# Substitutions in a minibinder against a streptococcal Ltp family lipoprotein

The target is an Ltp family lipoprotein from an unclassified Streptococcus, possibly a single domain of it.

Target sequence: MSEESHLSKQKIEQHLTGFEGYSEAATQYALNKLNVDWKEQALLKAKSLQMFHFSKEMLVWQLINVERFTQEEADYAIEQVNFDWKEEAVKKVEAIANPGNMSKEELLELLVKKRKFTQEEAEYAIEHAQVDWLN

Starting binder: DRAKYDEIILTLKENITDIMKNAKKFSDKIDELIEKALKLIDKAKSAGDEDLEKAVAEAVDAYEDILEALSQNQ

In silico complex, binder last:
């Protein structure tokens, strides 16, 4: 369960007490016996989320606020995931810049302002993505 | 191909469910973004093969609008 879904400790605690009906004490005993490496869970979750092509900033936010990892666990995951953030920006552009949908200028603003890529990453992505731009 | 997109759809639904569980109340703006994303996820689940990639991309984009809005409230 935890290793295949890459769940945080908080999410597993919530599942065991909420769905399985374990007491808090029984939950902590089971978790301690399993001896899960929660930093590694965060790293594996970060890798599984690559399909979303998040910026670094958005991935950190997702890991902490949606996946419920600690700051330390998220920092470890970001350090170890070794993503090429410029390439993630390229893939984001290719995923969302369909023919006839967006100009370069509109997409640059989206990438930087709303998807939190750096200006350099967004400019790189616009230059290198294989898309048909609005004419 | 379809299996990859089905995984993305499942992940989106799980993520939105977790977001909704973790907050007692959202602004009207965030509520609207959640509703839009859920509708687009349902559209993607029902999409035929020729429409699947576009429908999933739209759902992911709507999900990221939720994340952006939530991060600005922090």
């Amino acid at each position: 369960m935890s290793e295949e879904s890459h769940l945080s400790k908080q999410k597993i605690e919530q599942h065991l007490t909420g769905f399985e009906g374990y007491s808090e004490a029984a939950t902590q005993y089971a978790l301690n016996k399993l001896n899960v490496d929660w930093k590694e869970q965060a790293l594996l979750k970060a890798k599984s989320l690559q399909m979303f092509h998040f910026s670094k900033e958005m991935l950190v936010w997702q890991l902490i606020n949606v996946e419920r990892f600690t700051q330390e666990e998220a920092d470890y995951a970001i350090e170890q995931v070794n993503f090429d953030w410029k390439e993630e920006a390229v893939k984001k552009v290719e995923a969302i810049a369909n023919p006839g949908n967006m100009s370069k200028e509109e997409l640059l603003e989206l990438l930087v302002k709303k998807r939190k890529f750096t200006q350099e990453e967004a400019e790189y992505a616009i230059e290198h993505a294989q898309v048909d731009w609005l004419n | 191909d379809r299996a990859k997109y089905d995984e993305i759809i499942l992940t989106l639904k799980e993520n939105i469910t977790d977001i909704m569980k973790n907050a007692k109340k959202f602004s009207d703006k965030i509520d609207e973004l959640i509703e839009k994303a859920l509708k687009l996820i349902d559209k993607a689940k029902s999409a035929g093969d020729e429409d699947l990639e576009k429908a999933v991309a739209e759902a992911v984009d709507a999900y990221e609008d939720i994340l952006e809005a939530l991060s600005q409230n922090q």

All structures and binding effects here are computed predictions, not experimental findings.

## Design 1: L12I+V60G+E68Q

In the starting binder, L12 rests against target F52, V60 grazes target K92, and E68 lies against target K114. The predicted outcome is a large loss of binding. I12 and Q68 keep their partners, while G60 has none. Glycine may destabilize the binder's third helix, though the three effects cannot be separated.

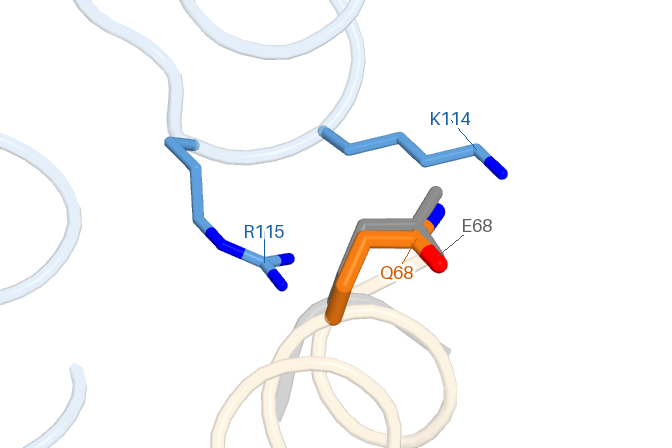
E68Q near target K114 and R115, with the old side chain gray, the new one orange and target residues blue. Dashes in these pictures mark polar contacts in a single prediction; some don't hold up in repeat predictions, and the text doesn't count them.

## Design 2: D18S+L70A

Binder D18 forms a salt bridge with target K11, and binder L70 contacts target W61. This variant is predicted to bind more strongly than the start and becomes the running best. S18 hydrogen-bonds to K11, and the smaller A70 still reaches W61. Binder N22 and D61 gain hydrogen bonds to the backbone of target N65 and A97, respectively. Smaller side chains may let the binder settle more snugly, but neither substitution can be credited alone.

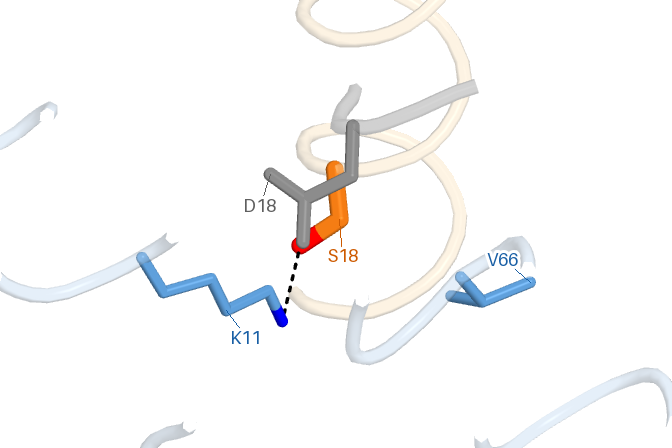
D18S with target K11 and V66.

## Design 3: L10K+L12I

Binder L10 has no stable target contact, and L12 sits against target F52. When both substitutions enter the running best, predicted binding declines. K10 stays off the interface and I12 still meets F52, so the contacts leave the decline unexplained. Isoleucine, branched near the backbone, may suit this helix less well.

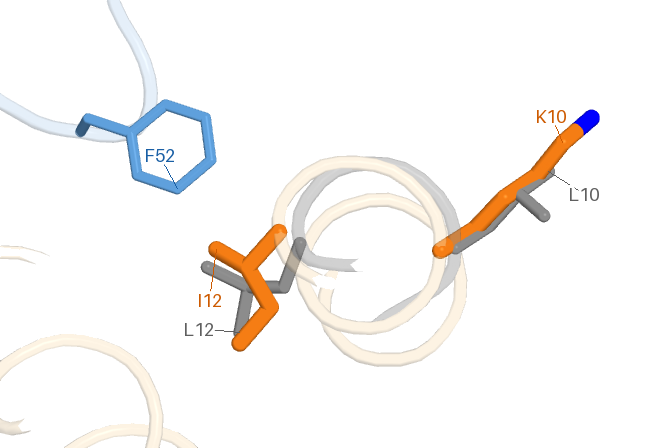
L12I and L10K with target F52.

## Design 4: D28P+E35K+E64G

Binder D28 and E35 lie off the interface, whereas E64 rests on target F54 and R115 and forms salt bridges with target K92 and R115. With these substitutions, the binder is expected to bind far less avidly. G64 only brushes R115, and the binder's contacts with target A97 disappear. Losing E64's charge pairs is a likely cause, though proline may also disturb the second helix.

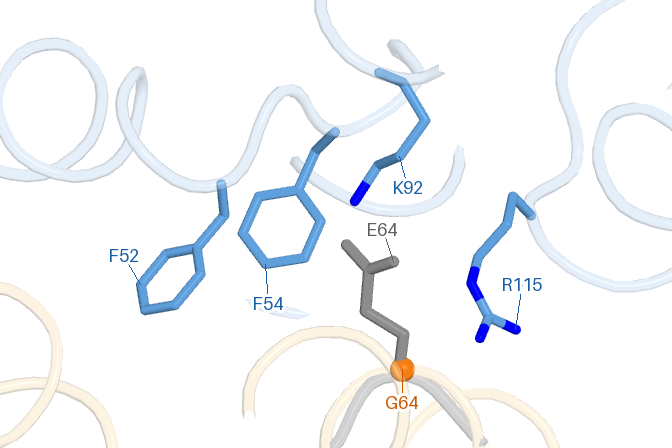
E64G with target F52, F54, K92 and R115.

## Design 5: K54Y+Y63L+D65F

Binder K54 grazes target N98, Y63 hydrogen-bonds to target Q62, and D65 pairs with target R115. The computed affinity falls far below the running best. The binder shifts position, with L63 against target F52 and neither Y54 nor F65 holding a contact. A new salt bridge from binder E68 to target K114 apparently cannot make up for the lost polar interactions.

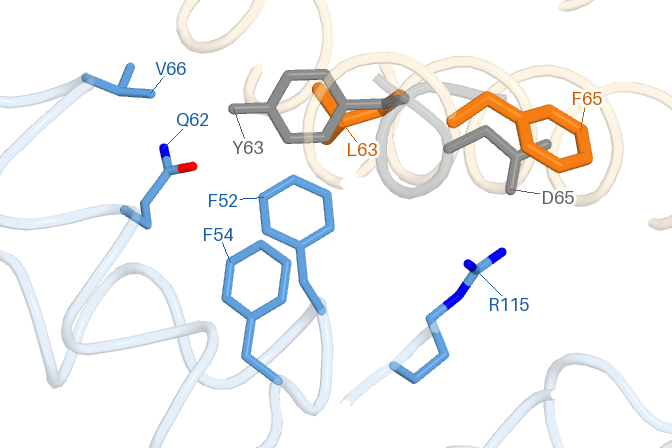
Y63L and D65F with target F52, F54, Q62, V66 and R115.

## Design 6: K45E+E50K

Neither binder K45 nor E50 has a lasting target contact. The predicted outcome of reversing both charges is a loss. The new residues also stay clear, yet the binder loses its contacts with target A97 and the N65 backbone while gaining others with target V66 and R115. Any effect is presumably indirect.

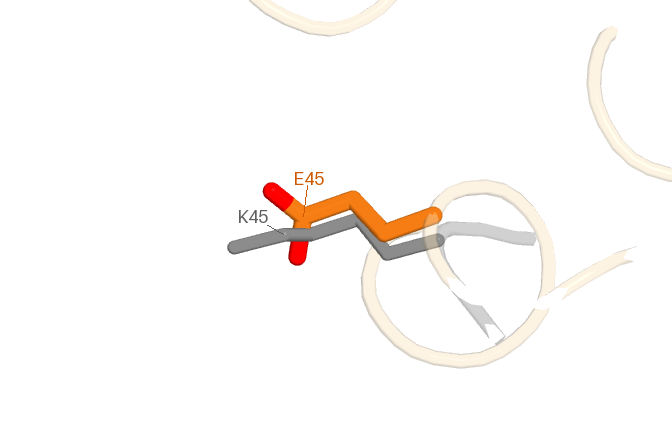
K45E, with no target residue close enough to draw.

## Design 7: F26V+E35K

Binder F26, in a loop, and E35, in the second helix, are both off the interface. The variant is predicted to bind less strongly than the running best. Neither replacement reaches the target, and contacts with target A97 are lost. The smaller valine might support the binder's loop less well.

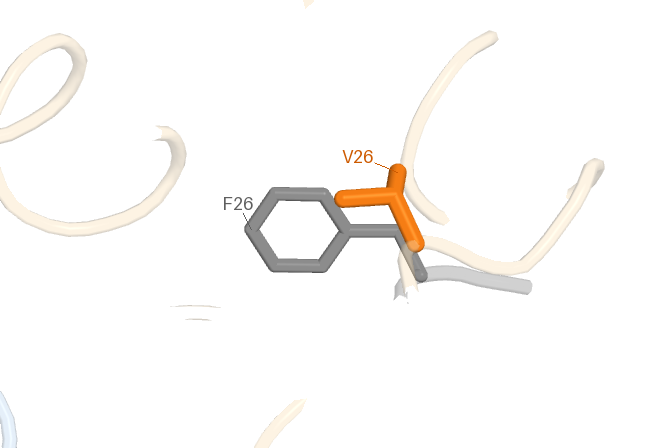
F26V, with no target residue close enough to draw.

## Design 8: K4F+L12I+A69D

Binder K4 and A69 make no steady contact, while L12 touches target F52. When these substitutions are introduced, predicted binding declines sharply. F4 reaches target M51, I12 keeps F52, and D69 has no partner. Hydrogen bonds from binder S18, N22 and D61 vanish, suggesting a less favorable seating that cannot be traced to one substitution.

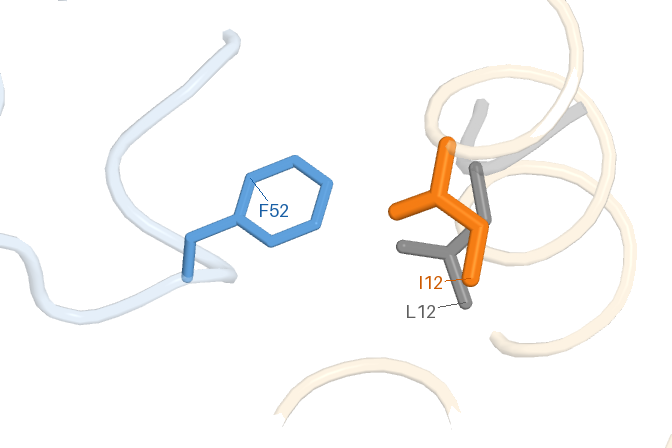
L12I with target F52.

## Design 9: N22Q+F26V

Binder N22 hydrogen-bonds to the backbone of target N65 and V66 and touches target R68, while binder F26 has no target partner. With this pair, the model suggests weaker binding. The longer Q22 keeps V66 and R68 but loses N65. That may matter, although F26V, shared with design 7, could equally be responsible.

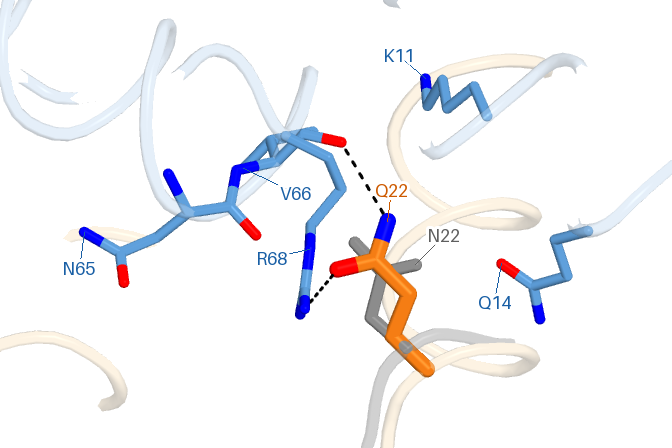
N22Q with target K11, Q14, N65, V66 and R68.

## Design 10: K25L+E53K

Neither binder K25 nor E53 holds on to the target. Predicted affinity improves, making this the running best. L25 now lies against target W61, while K53 remains unengaged. Covering the tryptophan ring with a nonpolar side chain is a plausible source of the gain, though K25L is not tested alone.

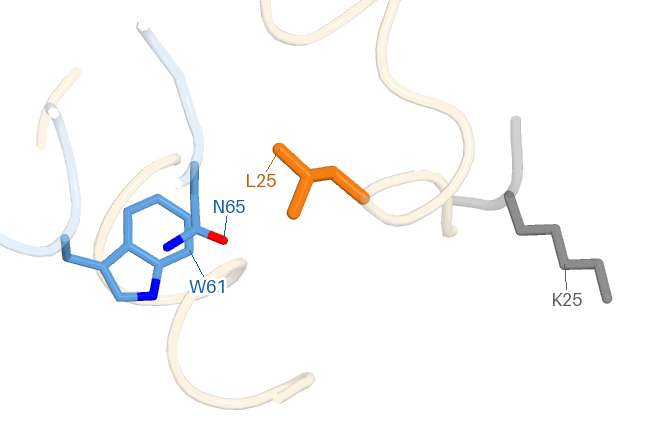
K25L with target W61 and N65, the old binder overlaid on the new pose.

## Design 11: N15E+D65P

Binder N15 lightly touches target F52, Q62, V66 and E67, and binder D65 pairs with target R115. The predicted outcome is a large loss. E15 gains a salt bridge to target K45, a hydrogen bond to Q62 and contact with target L49, but sits near the like-charged E67. P65 gives up the R115 salt bridge and probably distorts the third helix, since binder D61 loses its backbone hydrogen bond to R115 and binder E64 leaves target F54.

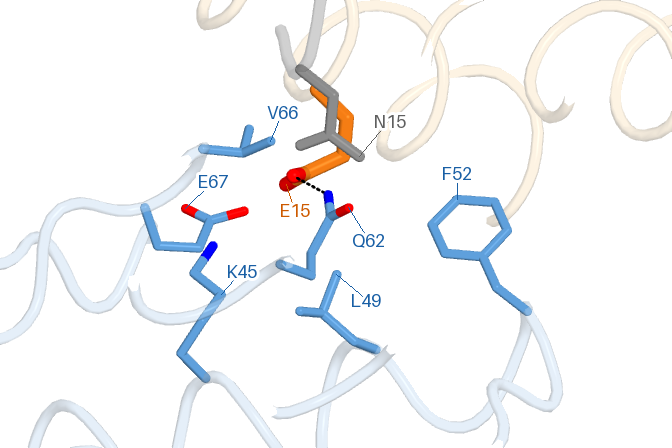
N15E with target K45, L49, F52, Q62, V66 and E67.

## Design 12: K4F+D31A+L33M

Binder K4, D31 and L33 all lack steady target contacts. The variant is predicted to bind more strongly and becomes the running best. F4 rests on target M51, a good nonpolar match, and binder L25 now also touches target N65. A31 and M33 stay off the interface but could help the fold. K4F also appeared in design 8, so that loss more likely came from its companions.

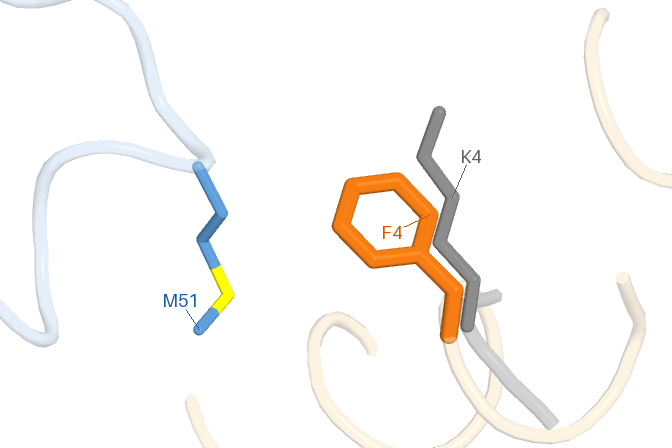
K4F with target M51.

## Design 13: L12I+D28P+E64G

Binder L12 touches target F52, D28 is uninvolved, and E64 engages target F54, K92 and R115. When these substitutions enter the running best, computed binding drops steeply. I12 keeps F52 and P28 makes no contact, while G64 again loses both salt bridges. Binder I8 also slips off F52. All three substitutions featured in earlier losses, so the blame may be shared.

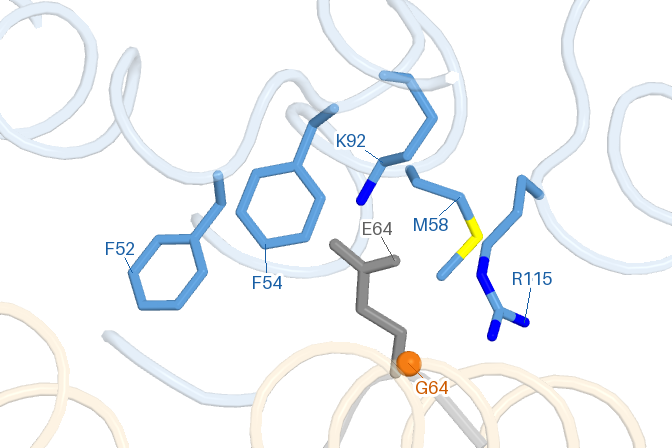
E64G with target F52, F54, M58, K92 and R115.

## Design 14: N22Q+E64G

Binder N22 hydrogen-bonds to the target N65 backbone, and binder E64 bridges target K92 and R115. With this pair, the binder is expected to bind much less avidly. Q22 keeps its bond and adds target V66 and R68, but G64 scarcely reaches R115. A large loss now recurs without D28P, strengthening the inference that E64 is an anchor.

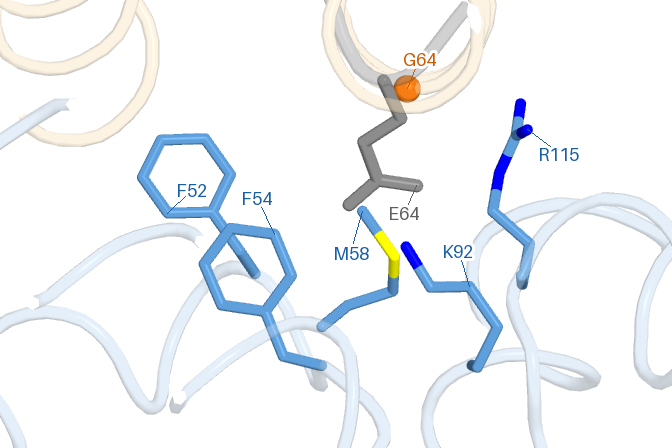
E64G with target F52, F54, M58, K92 and R115.

## Design 15: V60I+L67Q

Binder V60 contacts target F52, and L67 nestles among target F54, M58 and W61. Predicted affinity shows little departure from the running best, which is retained. I60 and Q67 keep those partners, and Q67 adds a hydrogen bond to target Q62. This may offset the cost of a polar group in a nonpolar site, or the backbone hydrogen bonds lost by binder K21 and D61.

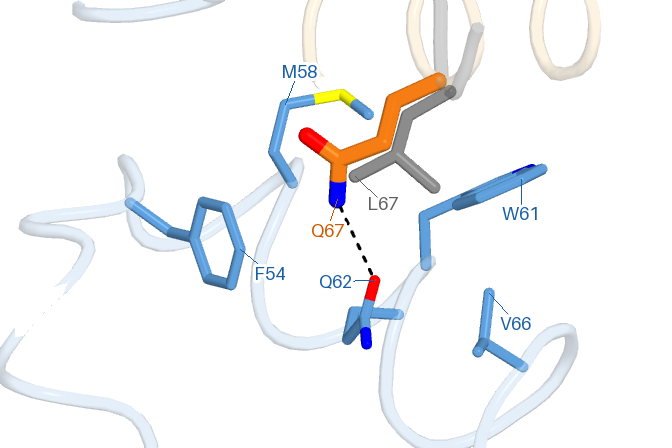
L67Q with target F54, M58, W61, Q62 and V66.

## Design 16: T17K+E32K

Binder T17 and E32 have no stable target partners. The predicted outcome is essentially no change, and the running best stays. Neither lysine engages the target, which probably explains why the added positive charge is tolerated.

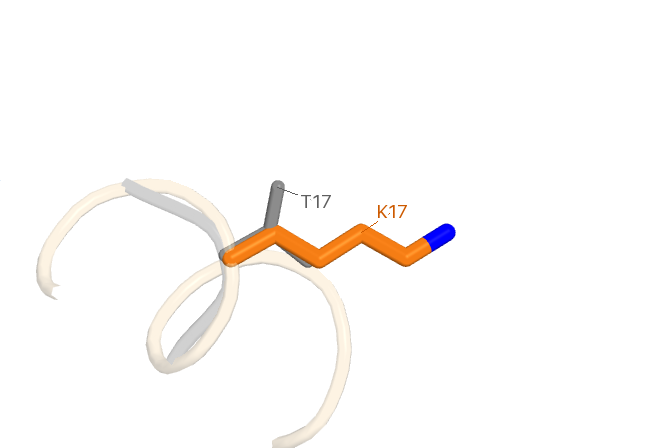
T17K, with no target residue close enough to draw.

## Design 17: F4Y+L12F+L25I

Binder F4 touches target M51, L12 touches target F52, and L25 touches target W61 and N65. This variant is predicted to bind less strongly than the running best. Y4 keeps M51, but F12 only grazes F52, and I25 keeps W61 while losing N65. Shape appears to matter here as well as nonpolar character.

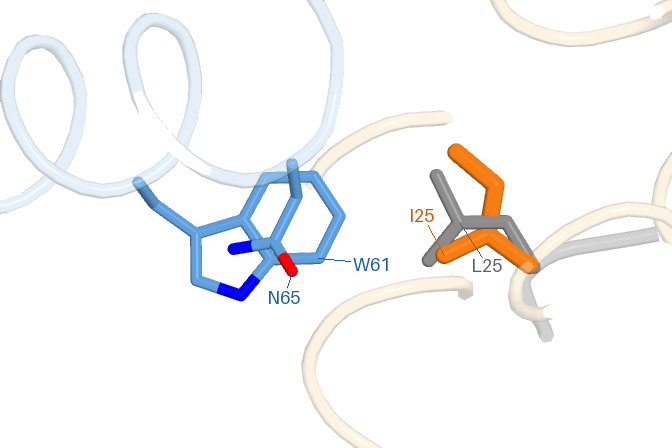
L25I with target W61 and N65.

## Design 18: E64R+A70M

Binder E64 pairs with target K92 and R115, and binder A70 sits against target W61. When both substitutions are introduced, predicted binding declines severely. The model cannot place the binder reliably, so new contacts are unknown. Arginine would plausibly repel both positive partners, and methionine might crowd W61.

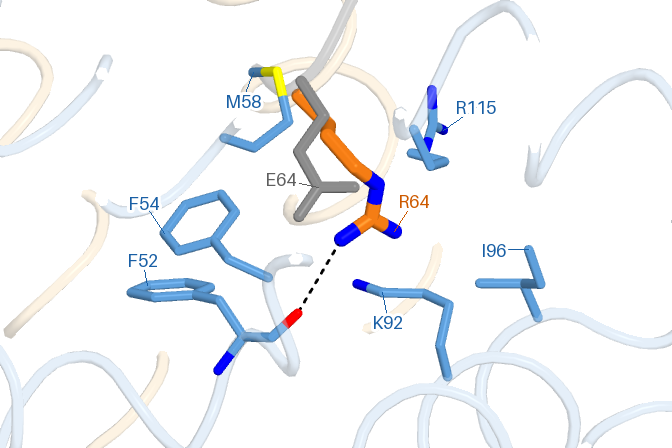
E64R with target F52, F54, M58, K92, I96 and R115.

## What the predictions favor

The overall best is design 12, which carries D18S+L70A, K25L+E53K and K4F+D31A+L33M. It is predicted to bind far better than the start, with a confidently modelled interface.

Final binder: DRAFYDEIILTLKENITSIMKNAKLFSDKIAEMIEKALKLIDKAKSAGDEDLKKAVAEAVDAYEDILEAASQNQ

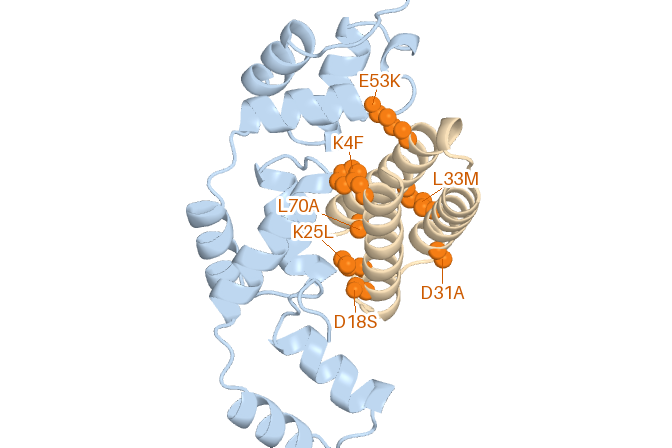
The final complex, with the target pale blue, the binder pale orange and side chains that differ from the start as orange spheres.

The predictions favor acidic binder residues facing the target's positive patch, with E64 pairing with K92 and R115, and D65 with R115. Every design replacing either fares far worse, though always alongside other substitutions.

They also favor well-fitted nonpolar side chains. Binder F4, I8, L12 and V60 cover target M51 and F52, with leucine apparently preferred at position 12. Binder L67 meets target F54, M58 and W61, although glutamine is tolerated there alongside V60I. Binder L25 and the small A70 also contact W61. Among polar residues, binder S18 hydrogen-bonds to target K11, N22 to the target N65 backbone, and N15 and Y63 to target Q62.

The models argue against glycine or proline in the binder's helices, positive charge at position 64, and valine in place of binder F26. They also caution that substitutions away from the interface are not always harmless.